Client: A phenylalanine sits in a loop at the binding site of this flavodoxin domain-containing protein. How does my minibinder meet it?

The target is: MKTIIIYESEHHKNTKKLVDAIKRKYDIETVKVAEACSIDLGNYDVIGLASGIAFGKFYQNLEQFAQKHLPHSKKVFFLYTCGRDSGKYTASISKTASSRQCEILGSYGCPGFDTYGPFKLVGGISKGHPTQDEIDGAVRFYETHILH

The starting binder is: QSFENLEEKNLSELIDAFYGLSRKYGVEGSDTFEVTKRIVEKRKDKDPELAMAVIRAYLRTLKAQQ

Consultant: That is target F55. Around it lie the binder's loop residues V27 and S30, T32 on helix 2, and Y58, T61, L62 and Q65 on helix 3. Both helices also touch a helical target patch of P118, F119, L121 and V122. All structures and outcomes here are computed predictions, with no binding measurements behind them. Each step is compared with the baseline, the best design so far.

Client: What do D31Q, E34M and L62G do together?

Consultant: Predicted affinity falls sharply, and no reliable pose emerges. In the baseline, binder D31 hydrogen-bonds to the target's G56 backbone, E34 grazes target R84, and L62 rests against F55. Glycine removes that packing and may loosen the helix, but the three effects can't be separated.

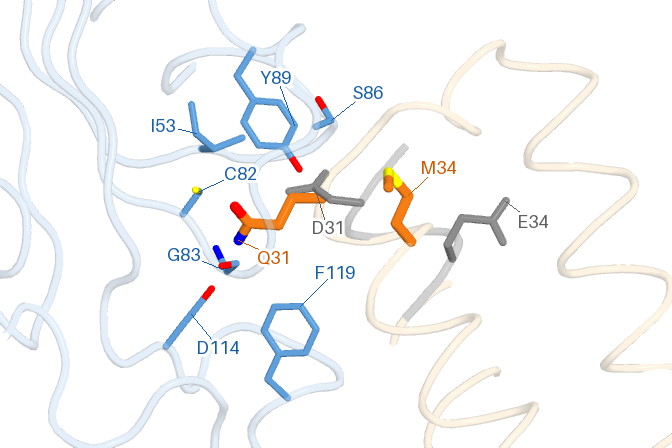
D31Q and E34M are shown with old side chains in gray, new ones in orange and target residues, including I53, Y89 and D114, in blue. Only one of the repeated predictions is pictured each time, with dashes for its possible hydrogen bonds; the description keeps to bonds found in a majority of the models.

Client: What about L62R alone?

Consultant: By the model, it is far less likely to bind. The variant has no dependable placement, but replacing leucine with a charged side chain probably deprives target F55 of a nonpolar partner.

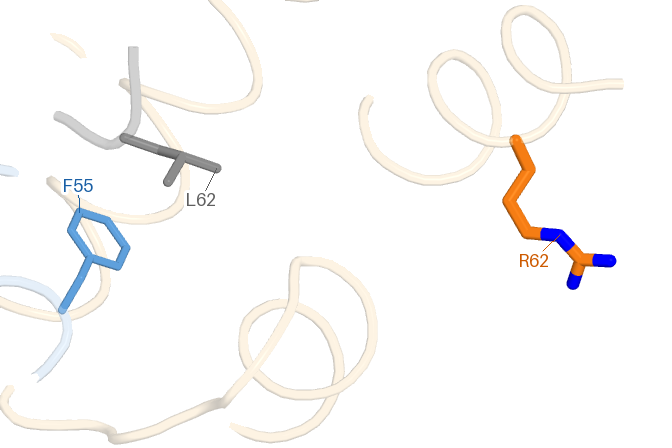
L62R is overlaid on the earlier pose beside target F55.

Client: And V54W, on helix 3?

Consultant: Predicted affinity falls. Binder V54 sits against target L121, and tryptophan may be too bulky there, though the new pose is too uncertain to tell.

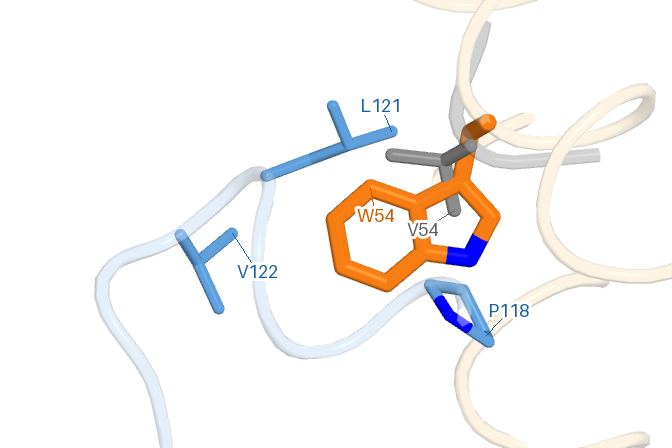
V54W appears with target P118, L121 and V122.

Client: How does L62E fare?

Consultant: The model makes binding much less likely and settles on no clear pose. Either charge now does poorly in place of leucine, suggesting that the ring of target F55 needs a hydrophobic neighbor here.

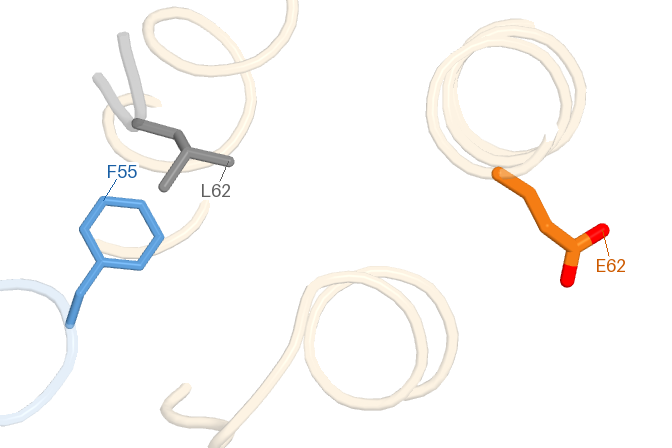
L62E is laid onto the earlier pose next to target F55.

Client: What happens with S30K in the binder's loop?

Consultant: There is a large fall in predicted affinity. The small serine lies against target F55, where a long, charged lysine may not fit. Its own contacts can't be assigned reliably.

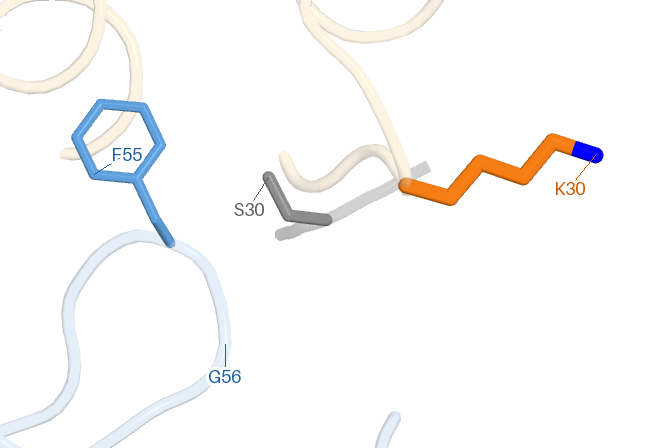
S30K is superimposed on the earlier pose with target F55 and G56.

Client: And T32I?

Consultant: That design is far less likely to bind, by the model, and its placement is uncertain. Binder T32 both touches target F55 and hydrogen-bonds to its backbone. Isoleucine keeps the branched shape but lacks the hydroxyl, so it plausibly loses that bond.

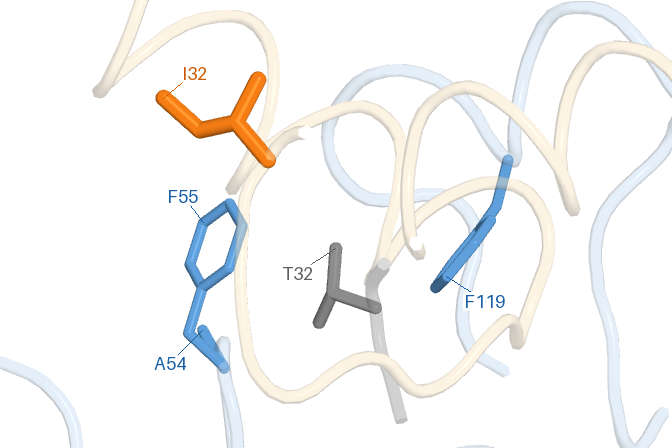
T32I is set on the earlier pose among target A54, F55 and F119.

Client: What does the same substitution do on helix 3, as T61I?

Consultant: Predicted affinity drops steeply. Binder T61 nestles against target F55 and Y116. With no trustworthy pose for isoleucine, the contacts leave the cause open.

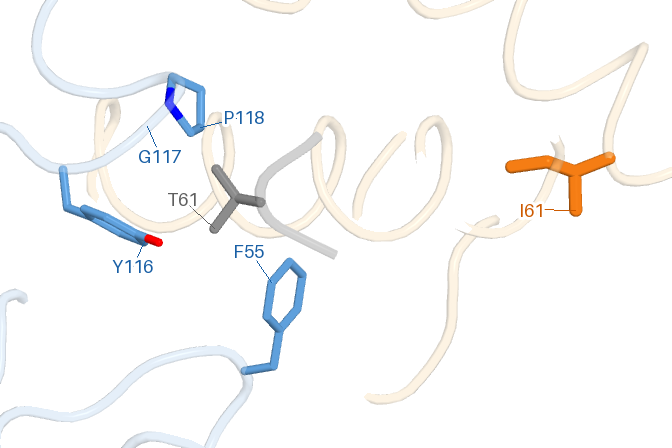
T61I is overlaid on the earlier pose with target F55, Y116, G117 and P118.

Client: What about R38E, on helix 2?

Consultant: Predicted affinity rises greatly, and this becomes the baseline. Binder R38 puts a positive charge near target R84, whereas glutamate forms a salt bridge with it. Turning repulsion into attraction is the likely reason. Binder V35 also gains contact with R84, while Q65 trades its hydrogen bond to target F58 and its packing against Q60 for a hydrogen bond to Y116.

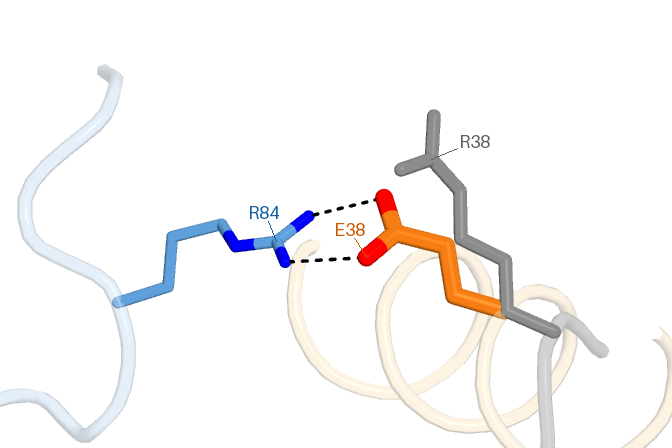
R38E is shown with target R84.

Client: And adding A57E on helix 3?

Consultant: The design is more likely to bind, by the model, so A57E joins R38E in the baseline. Alanine touches only target P118. Glutamate keeps that contact, reaches G117 and makes a salt bridge with K120, which probably accounts for the gain. Binder T61 now meets G117 too.

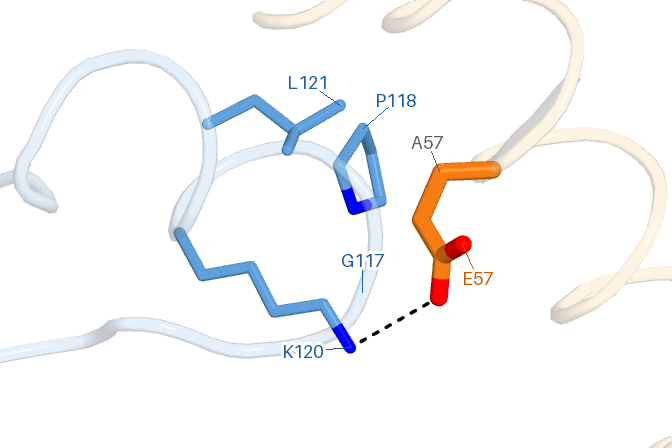
A57E appears with target G117, P118, K120 and L121.

Client: How do T36S, Y58I and L62W fare together?

Consultant: Predicted affinity falls a long way. Their target partners stay the same: S36 on helix 2 skims P118 and F119, I58 meets F55 and P118, and W62 meets F55. Elsewhere, binder D31 loses its hydrogen bond to the F55 backbone and nears the like-charged target D114. That shift may matter, but no single substitution can be blamed.

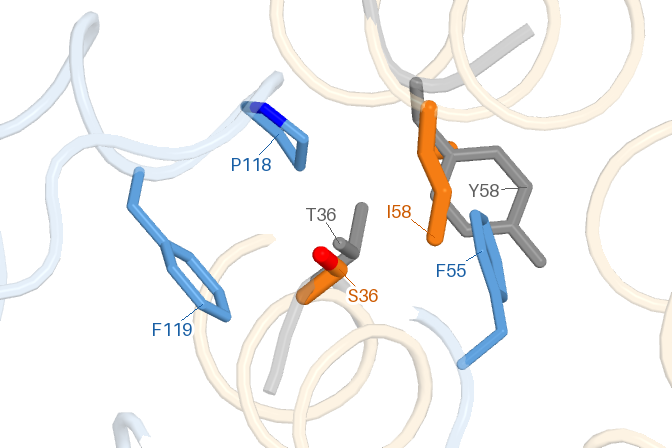
Y58I and T36S are drawn with target F55, P118 and F119.

Client: What about T36V, V54Y and Y58T?

Consultant: Binding is much less likely, by the model. Binder V36 now rests on target P118, Y54 reaches beyond L121 to P118 and V122, and T58 keeps the tyrosine's partners. However, binder V35 loses target I125, and I39 loses V122. Redistributing bulk may unseat helix 2.

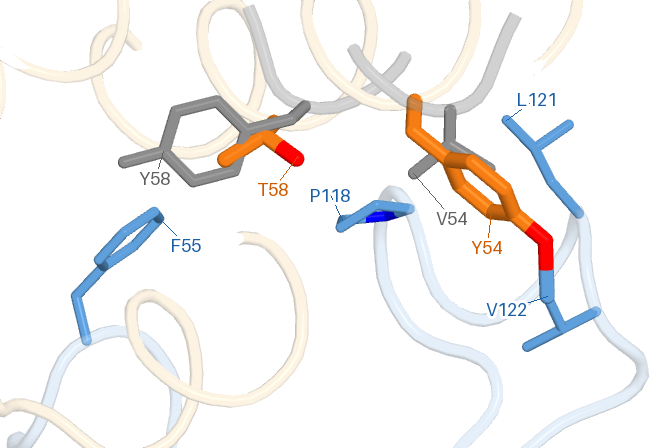
V54Y and Y58T are shown with target F55, P118, L121 and V122.

Client: And T32K, V54L and E57A?

Consultant: This step sharply lowers predicted affinity. Binder K32 gains a salt bridge with target D114 but loses threonine's hydrogen bond to F55. L54 adds contact with target P118, while A57 gives up the K120 bridge. Binder D31 also loses its bonds to the target's F55 and G56 backbone. The losses appear to outweigh the new bridge.

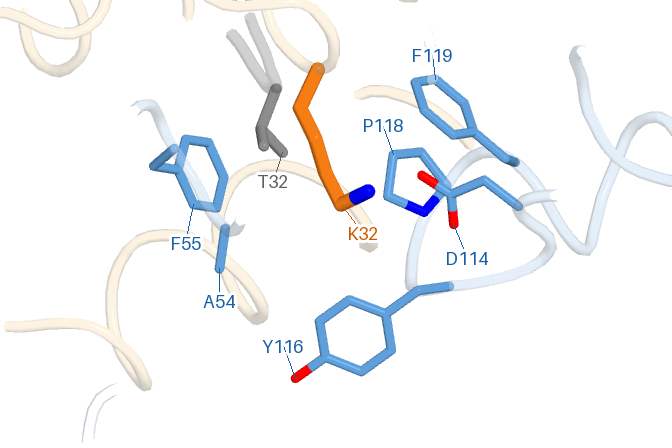
T32K appears among target residues including F55, D114 and Y116.

Client: What does V54E do alone?

Consultant: The modelled chance of binding falls steeply, with no reliable pose. Glutamate replaces valine's nonpolar contact with target L121, and burying a charge there is probably costly.

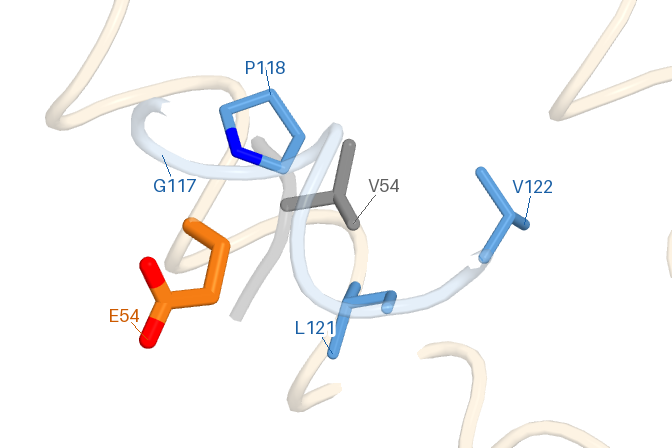
V54E is drawn with target G117, P118, L121 and V122.

Client: How about E34P, I39P and E57Q?

Consultant: Predicted affinity is far lower, and the binder can't be placed with confidence. In the baseline, E34 brushes target R84, I39 contacts V122 and E57 pairs with K120. Prolines likely disrupt helix 2, and neutral glutamine cannot form a salt bridge, though their separate costs are unknown.

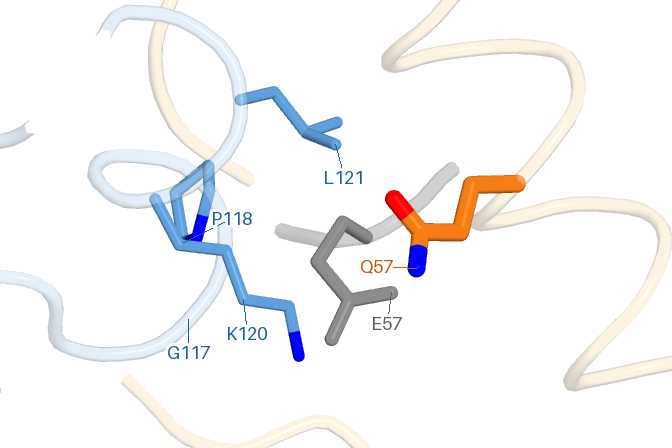
E57Q is laid onto the earlier pose near target G117, P118, K120 and L121.

Client: And I15L, A53K and Q65H?

Consultant: Predicted affinity rises, and all three enter the baseline. Binder position 15, on helix 1, has no lasting target contact either way, and position 53, on helix 3, still only grazes target L121. H65 stays against F55 but loses glutamine's hydrogen bond to Y116. Binder T32, T36 and E57 gain packing against target Y116, P118 and L121, respectively. The fit may be closer overall, but no one substitution can take the credit.

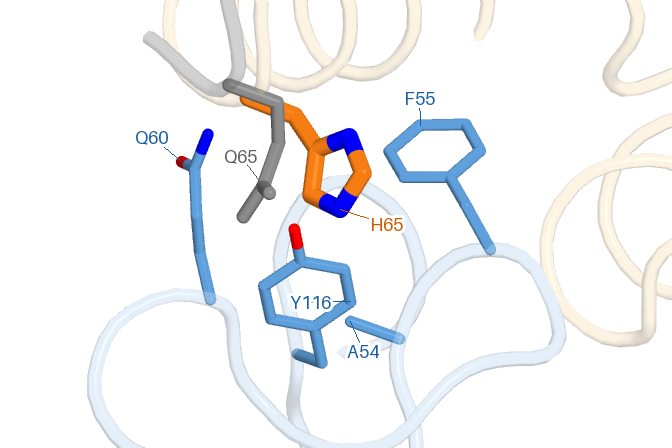
Q65H is shown with target A54, F55, Q60 and Y116.

Client: What does L62E do on this baseline?

Consultant: By the model, it is again far less likely to bind. Glutamate hardly reaches target F55, binder V27 loses that residue, and D31 loses its hydrogen bonds to the F55 and G56 backbone. Leucine seems to support the whole arrangement around this loop.

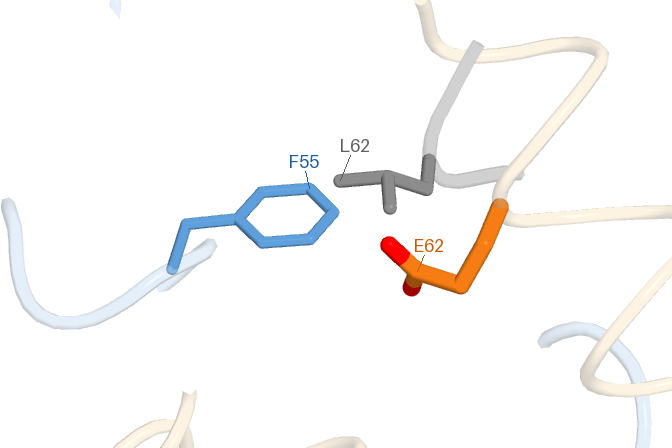
L62E appears beside target F55.

Client: And T61W?

Consultant: Predicted affinity is about level, so the baseline keeps T61. Tryptophan retains target F55 and Y116, loses G117 and adds A54, P118 and F119. Other contacts shift both ways, including loss of binder D31's bond to F55, so gains and losses may cancel. Neither added bulk nor a missing hydroxyl alone can therefore explain T61I.

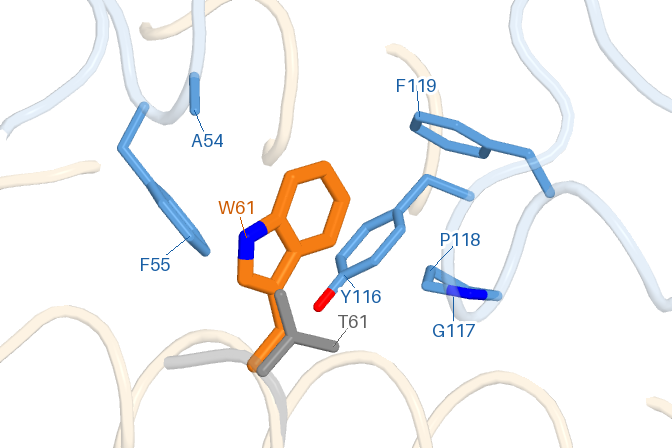
T61W is drawn among target residues including F55, Y116, P118 and F119.

Client: Which design comes out best overall?

Consultant: The one carrying I15L, R38E, A53K, A57E and Q65H. Its interface is confidently modelled, and its predicted affinity is far above that of the start.

Its sequence is: QSFENLEEKNLSELLDAFYGLSRKYGVEGSDTFEVTKEIVEKRKDKDPELAMKVIREYLRTLKAHQ

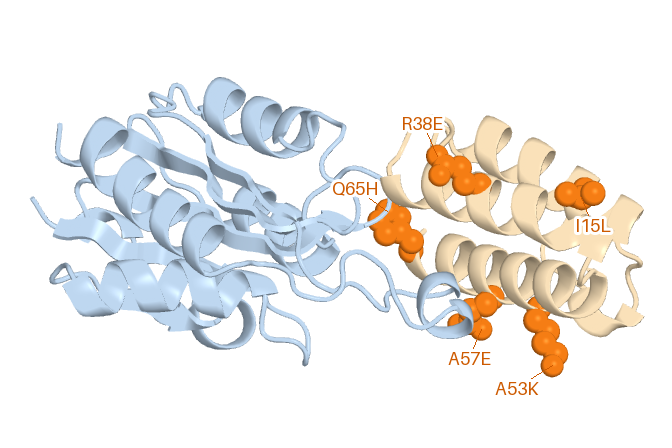
The whole final complex shows the target in pale blue and the binder in pale orange, with side chains that differ from the start as orange spheres.

Client: So what does this target want from a binder?

Consultant: The predictions favor enclosing target F55 with binder V27, S30, T32, Y58, T61, L62 and H65, especially a hydrophobic leucine at 62 and a small residue at 30. Position 61 accepts threonine or tryptophan. Short polar side chains, binder D31 and T32, supply hydrogen bonds to that target loop's backbone.

Against the target's P118, F119, L121 and V122 patch, they favor nonpolar binder V35, I39 and a compact V54. Glutamates at binder 38 and 57 complement target R84 and K120.

They disfavor charge at binder 62, glutamate or tryptophan at 54, lysine at 30, arginine at 38, isoleucine at 32 or 61, and probably proline in helix 2. Extra contacts bring no predicted gain in the variants that give up hydrogen bonds to the F55 loop.